A binder to this CHRD domain-containing protein had to cover a chemically mixed surface. The site lay mostly on beta strands, where greasy isoleucine, leucine and valine side chains sat among polar and charged ones. Burying the greasy groups is generally favorable, but any polar group buried with them needs a partner to replace the water it loses.

The target sequence: MSHTAEGTIRAQGPNRFVANFIMPNGQLRSFVASIDPPTDNITTSTATLTWSDDNQLNGQDRYSGTLGADVTITLVRGPTMKGTLQEPVDPTQAIVGNGYWIIS

The starting nanobody: QLQLVESGGGLVQPGGSLRLSCEASGSTSNIVLTAWYRQAPGKQRELVAWINGGGRTKYADSVKGRFTISRDNAKNTVYLQMNSLRPEDTAIYYCAALLEYDAIWGIHWGKGTPVTVSS

Folding the sequences together gives this model.
């Protein structure tokens, strides 16, 4: 069973991003993460979070991702994030990092 | 500080229409998205629709084609036009503003406006 929520991915300097999502029930979930190699070109106008179990959106996680016309972030614990970059990246770049969820 | 005031709820017959308003006042500059949620008795709160700063919208499947979200920036007001209302649309409708500080979102809820669809 798959769930989705909408939000954004925002660069916070070249070393961090924040992904914010509004859950269907009105809770906020934010993922704050590092970016390696550094880039501040990770900001989207919109992004979609996909997950299968709410316990995936809690605590620490690691991710891998790609930056191109879109950003795709895949968290080791299962969630994925996808969005269209405000500034497309060509050629595509791989990124990795770690982060944690904030529940509001 | 931000205040959200919903209005426009009421009693309406099936097939009727209502227009809900969510007027924002105070510290509105950090709003990145405004949403309508609803909660029927005994049910979980659910998203109805949202509109972001760029005008992009999204709707729950249950309301697509019947409800329209819109914004009047001059009045700091977001509207929900609800057409072809059905008894299952009966709920308290809440306006929510999503604010951004230091890249992290926060949420501010209105008090809600009740909508009853009944003959």
């Amino acid at each position: 069973m798959s769930h989705t929520a909408e939000g954004t991915i925002r660069a916070q300097g070249p070393n961090r991003f924040v992904a914010n999502f509004i859950m269907p029930n009105g809770q906020l979930r934010s993922f704050v993460a590092s970016i390696d190699p550094p880039t501040d070109n990770i900001t989207t106008s919109t992004a979609t979070l996909t997950w299968s179990d709410d316990n995936q959106l809690n605590g620490q996680d690691r991710y891998s991702g790609t930056l191109g016309a879109d950003v795709t972030i895949t968290l080791v614990r299962g969630p994925t994030m996808k969005g269209t970059l405000q500034e497309p990246v060509d050629p595509t770049q791989a990124i990795v990092g770690n982060g944690y969820w904030i529940i509001s | 500080q931000l205040q959200l005031v919903e209005s426009g709820g009421g009693l309406v017959q099936p097939g009727g229409s209502l227009r809900l308003s969510c007027e924002a006042s105070g510290s509105t500059s950090n709003i990145v998205l405004t949403a309508w949620y609803r909660q029927a008795p005994g049910k979980q709160r659910e998203l109805v629709a949202w509109i972001n700063g760029g005008g992009r919208t999204k709707y729950a499947d249950s309301v697509k084609g019947r409800f329209t979200i819109s914004r009047d920036n001059a009045k700091n007001t977001v509207y929900l036009q609800m057409n072809s209302l059905r008894p299952e649309d009966t709920a308290i409708y809440y306006c929510a503003a999503l604010l951004e500080y230091d890249a992290i979102w926060g949420i501010h809820w209105g008090k809600g406006t009740p909508v009853t669809v009944s003959s």

Residues are numbered sequentially along each chain, not by an antibody scheme. Every structure and binding outcome here came from computation rather than experiment.

At the start, the binder's CDR3 laid W105 across target G7, T8, N20, F21, I22 and L28, while the backbones of binder A103 and W105 hydrogen-bonded to target N20. Binder E100 and K58 formed salt bridges with target R10 and E6, respectively, and framework residues Y37 and L47 met the target loop around P24. Each candidate was made by swapping residues in the template, the best design up to that point.

Versus the starting template, the candidate with L98N and D102L was predicted to bind far worse. In CDR3, L98 had rested against target I22 and L28, and the backbone of D102 had hydrogen-bonded to target Q12. No reliable pose emerged. A polar amide plausibly suited the greasy patch poorly, but the two effects could not be separated.

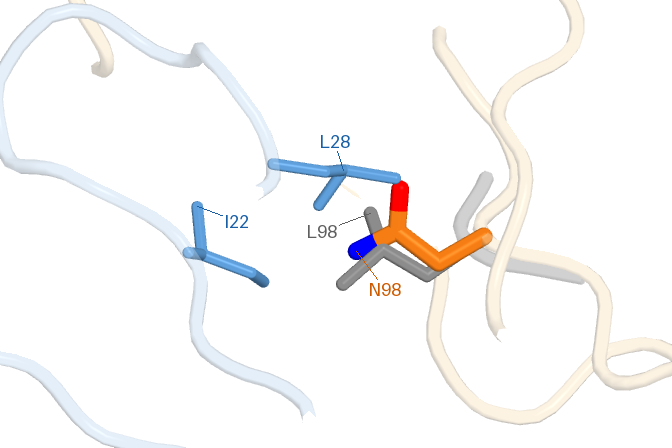
The binder's L98N swap beside target I22 and L28, with the old side chain gray, the new one orange and target residues blue. Dashes in these pictures mark polar contacts in a single prediction; the text counts only contacts that most of the models share.

With L33M and T34M, the binder was expected to bind the target far better. Neither CDR1 position had made steady contact before. Afterward, M33 only grazed target I22 and M34 still had no steady partner, so the contacts did not explain a gain this large. This candidate became the template.

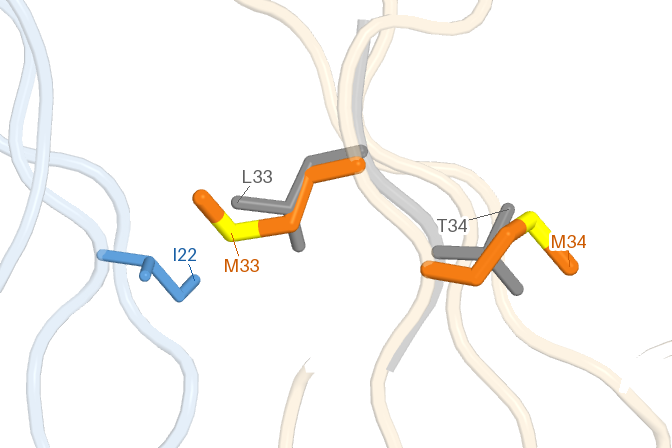
The binder's L33M and T34M swaps, shown with target I22.

If A103W and W105S were made, binding would probably be severely compromised. Binder A103 had fitted against target V18, while W105 had covered a broad stretch of the strands. The candidate could not be placed with confidence. Crowding at 103, loss of the ring at 105, or both may have been responsible.

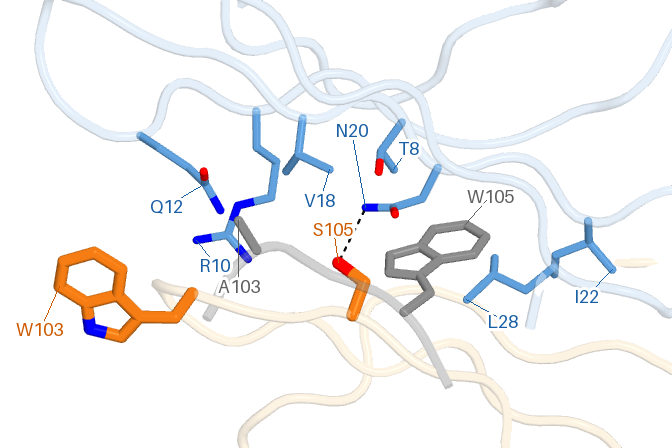
The binder's A103W and W105S swaps among target T8, R10, Q12, V18, N20, I22 and L28.

The prediction for A103N alone was impaired binding. The asparagine kept the backbone hydrogen bond to target N20, reached target R10 and bonded to the backbone of target A11, but it left target V18. The new polar contacts apparently did not make up for a methyl group seated against valine, and the template kept A103.

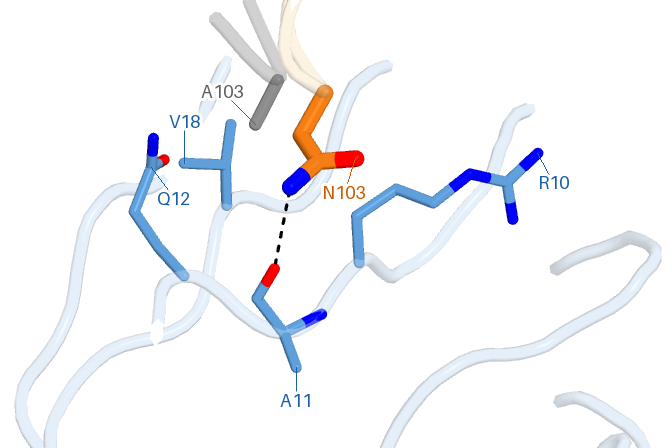
The binder's A103N swap near target R10, A11, Q12 and V18.

Against the template, W50N with W105M was predicted to bind worse. In CDR2, W50 had leaned on target E6, which N50 scarcely reached. Binder M105 retained target N20 and L28 but lost G7, T8, I22 and the backbone hydrogen bond. Other contacts rearranged, with binder A103 leaving target V18. A flexible chain probably replaced the flat ring poorly, though either swap could have contributed.

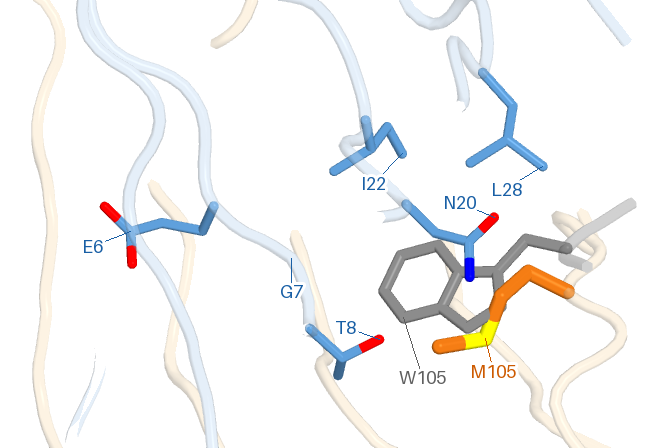
The binder's W105M swap with target E6, G7, T8, N20, I22 and L28.

Given N52L and W105Q, the binder was expected to hold the target far less well. Binder N52, in CDR2, had only brushed target T46, whereas W105 had been central. That made the lost tryptophan the likelier cause, but the swaps came together and yielded no dependable pose.

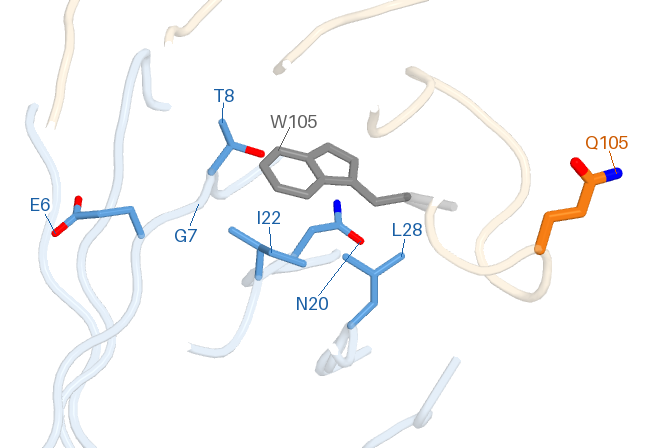
The binder's W105Q swap, laid onto the earlier design's pose, with target E6, G7, T8, N20, I22 and L28.

If N30S and G106H were made, binding would probably be greatly improved. Binder position 30, in CDR1, had no steady contact before or after, and position 106, in CDR3, remained at the fringe of target L28. The contacts offered no explanation, although replacing glycine can stiffen a loop. Both swaps joined M33 and M34 in the template.

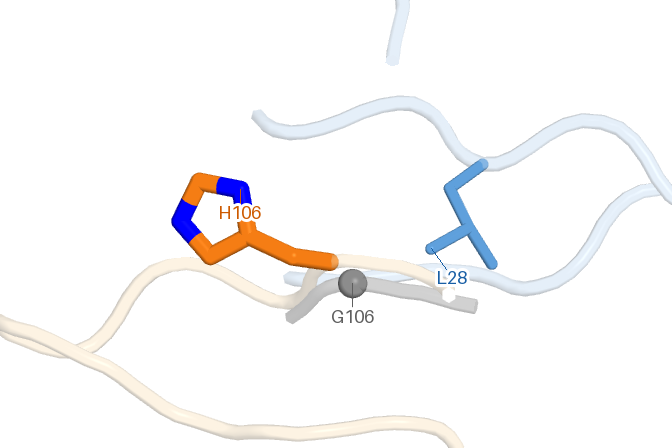
The binder's G106H swap beside target L28.

For W105H, the computed result was weaker binding. Histidine kept the backbone bond to target N20 and added a hydrogen bond to target T8, but gave up target G7, F21 and L28. The pose shifted, and binder Y37 moved its hydrogen bond from the backbone of target G26 to that of M23. This single swap suggested that tryptophan's breadth mattered more than an added polar bond.

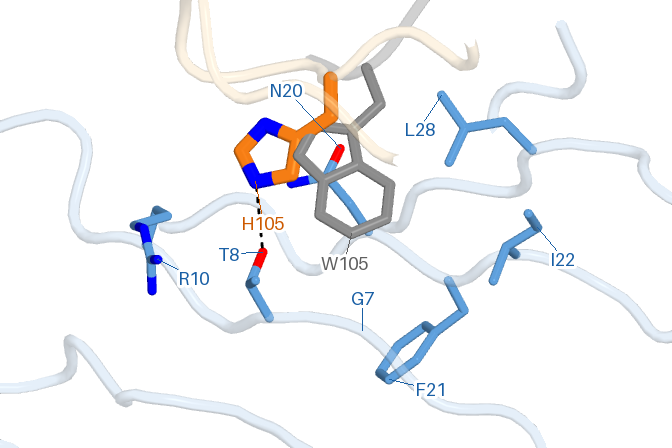
The binder's W105H swap among target G7, T8, R10, N20, F21, I22 and L28.

Versus the template, W50F with L98I was predicted to bind about equally well. Binder F50 kept target I22 but let go of target E6, which formed a salt bridge with binder K58. Binder I98 kept target L28 but lost I22. A tie can conceal opposing effects, so it did not show that each swap was harmless. The template stayed as it was.

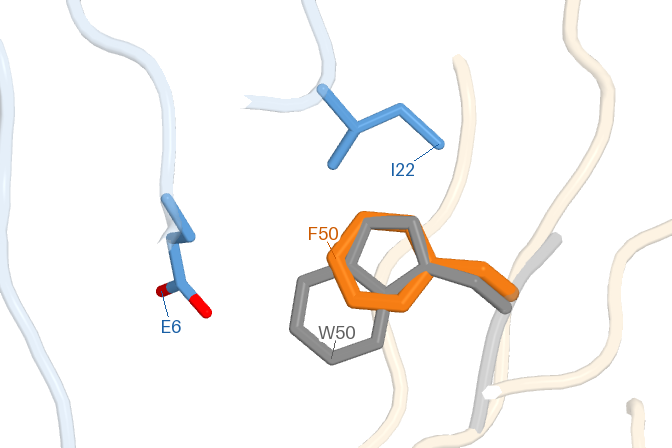
The binder's W50F swap near target E6 and I22.

With L98F and H106M, the binder was expected to bind worse. Binder F98 held target I22 but lost L28, which M106, like the histidine before it, only skimmed. Binder W105 also lost target G7, F21 and a backbone hydrogen bond to target S104, despite gains elsewhere at target R10 and Q12. The bulky phenylalanine may have unsettled CDR3, though it was not tried alone.

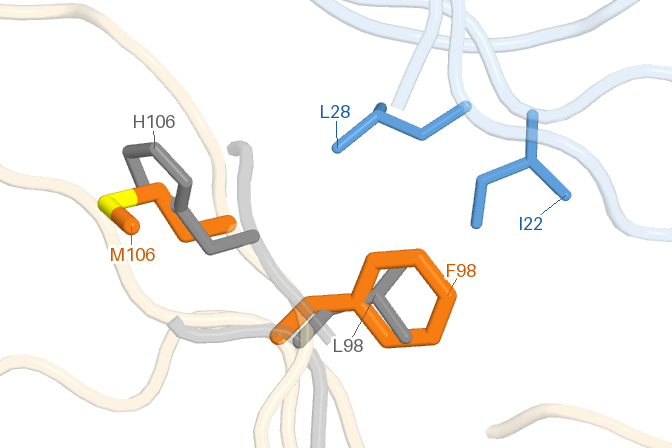
The binder's L98F and H106M swaps with target I22 and L28.

If D102I and H106R were made, binding would probably be little changed. Binder position 102 lost its backbone hydrogen bond to target Q12, and R106 stayed at the edge of target L28. That hydrogen bond therefore seemed dispensable. Neither swap was carried forward.

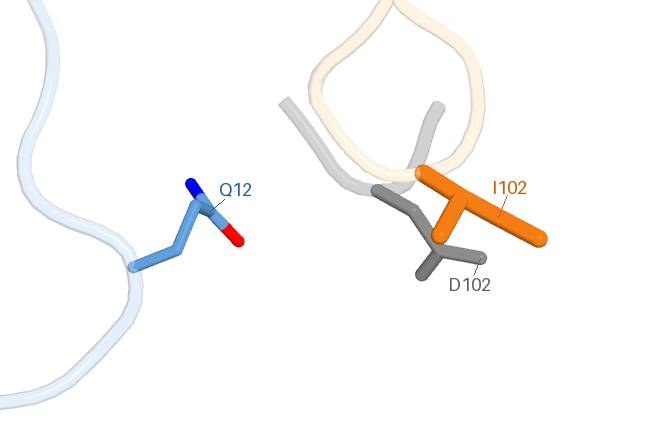
The binder's D102I swap near target Q12.

The prediction for L98I alone was improved binding, and this candidate became the template. Leucine had touched target I22 and L28, whereas isoleucine rested on L28 only. Its branch nearer the backbone may have fitted better, but the contacts did not account for the gain. The result also implied that W50F had offset this benefit in the earlier pairing.

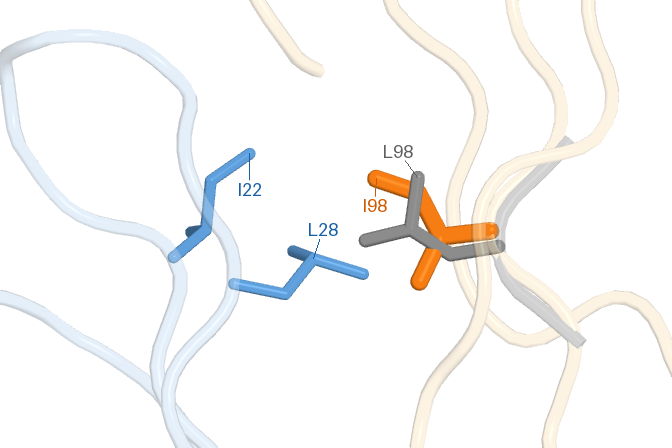
The binder's L98I swap beside target I22 and L28.

Compared with the new template, I104M was predicted to bind about as well. Binder I104 had lightly touched target V18, N20, S30, I102 and S104. Methionine settled more firmly on target V18 and S30, but binder W105 lost its backbone bond to target S104. Gain and loss may have balanced, and the template kept isoleucine.

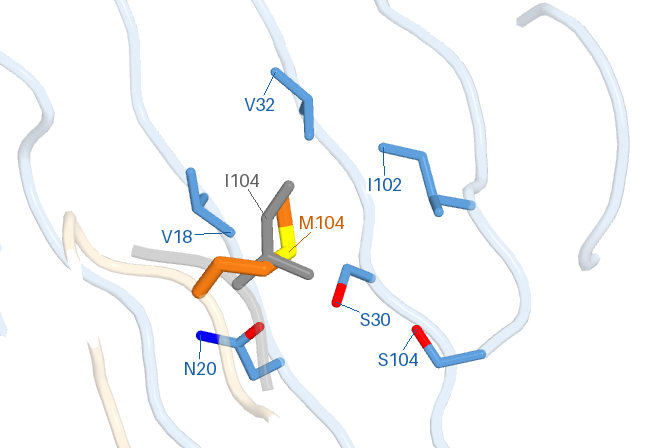
The binder's I104M swap among target V18, N20, S30, V32, I102 and S104.

Carrying W50Y and W105S, the binder was expected to bind far worse. Binder Y50 kept target E6 but lost I22. Binder S105 still touched target N20 and L28 but surrendered G7, T8, F21 and its backbone hydrogen bonds, and the pose shifted. This fitted an anchoring role for W105, although the tyrosine may have shared the blame.

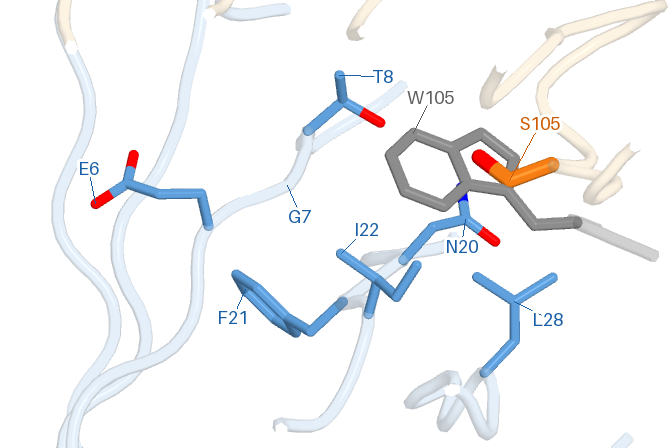
The binder's W105S swap with target E6, G7, T8, N20, F21, I22 and L28.

If D102H were made, binding would probably be essentially untouched. In this template, binder D102 made only glancing contact with target Q12, and histidine did the same. The position apparently had little need of its negative charge, and the swap was not kept.

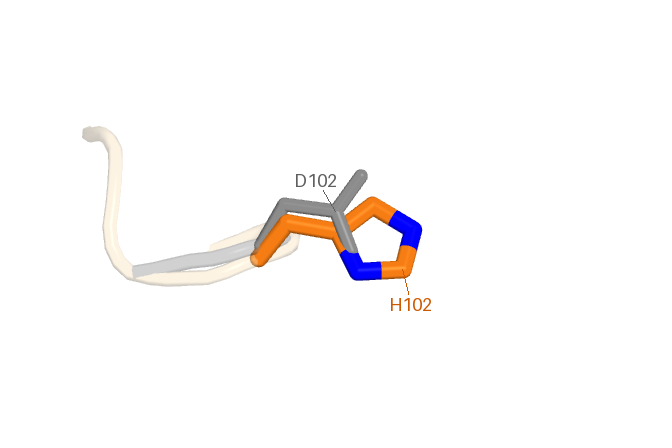
The binder's D102H swap, with no target residue close enough to be drawn.

For W50H with E100W, the computed result was sharply impaired binding. Binder H50 kept target E6 but lost I22, as did binder M33 and L47. Binder W100 lay against target R10 but could not replace the glutamate's salt bridge. Either the lost charge pair or the rearranged packing around target I22 could have been costly.

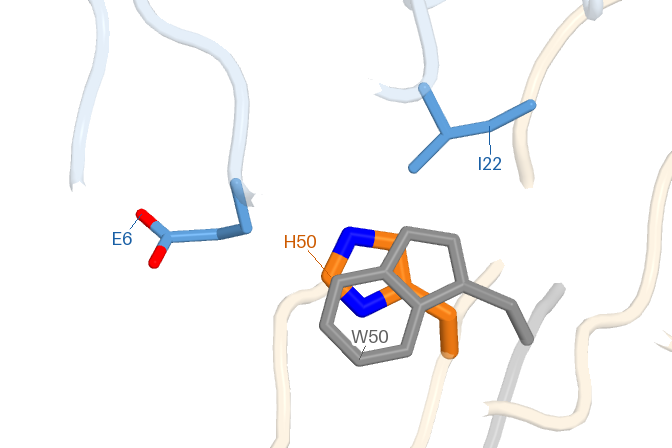
The binder's W50H swap near target E6 and I22.

The best design overall carried N30S, L33M, T34M, L98I and G106H. It had a confidently modelled interface and was predicted to bind far better than the start.

Its sequence: QLQLVESGGGLVQPGGSLRLSCEASGSTSSIVMMAWYRQAPGKQRELVAWINGGGRTKYADSVKGRFTISRDNAKNTVYLQMNSLRPEDTAIYYCAAILEYDAIWHIHWGKGTPVTVSS

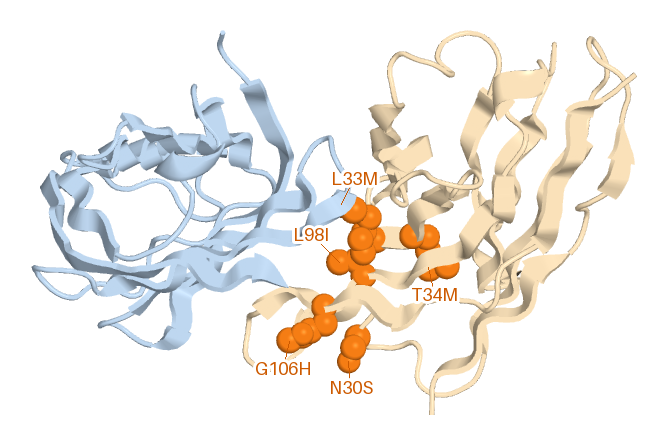
The whole final complex, with the target pale blue, the binder pale orange and side chains that differ from the start as orange spheres.

The predictions favored a binder built around tryptophan at 105, spread over target G7, T8, N20, F21 and L28. Beside it, they preferred a small alanine at 103 against target V18, and isoleucine at 98 against target L28, which binder I107 also covered. Paired swaps gave less direct support for tryptophan at 50, spanning target E6 and I22, and glutamate at 100, opposite target R10. Binder Y37 and L47 at target G26, and a salt bridge from binder R56 to target E6, rounded out the interface but were never varied.

The large predicted gains came from binder M33 with M34 and S30 with H106, pairs that made little direct contact, while binder positions 102 and 104 tolerated some change. The things to avoid were a smaller side chain at 105, a larger one at 103 and, more tentatively, a polar or aromatic residue at 98, a smaller one at 50, or loss of the charge at 100.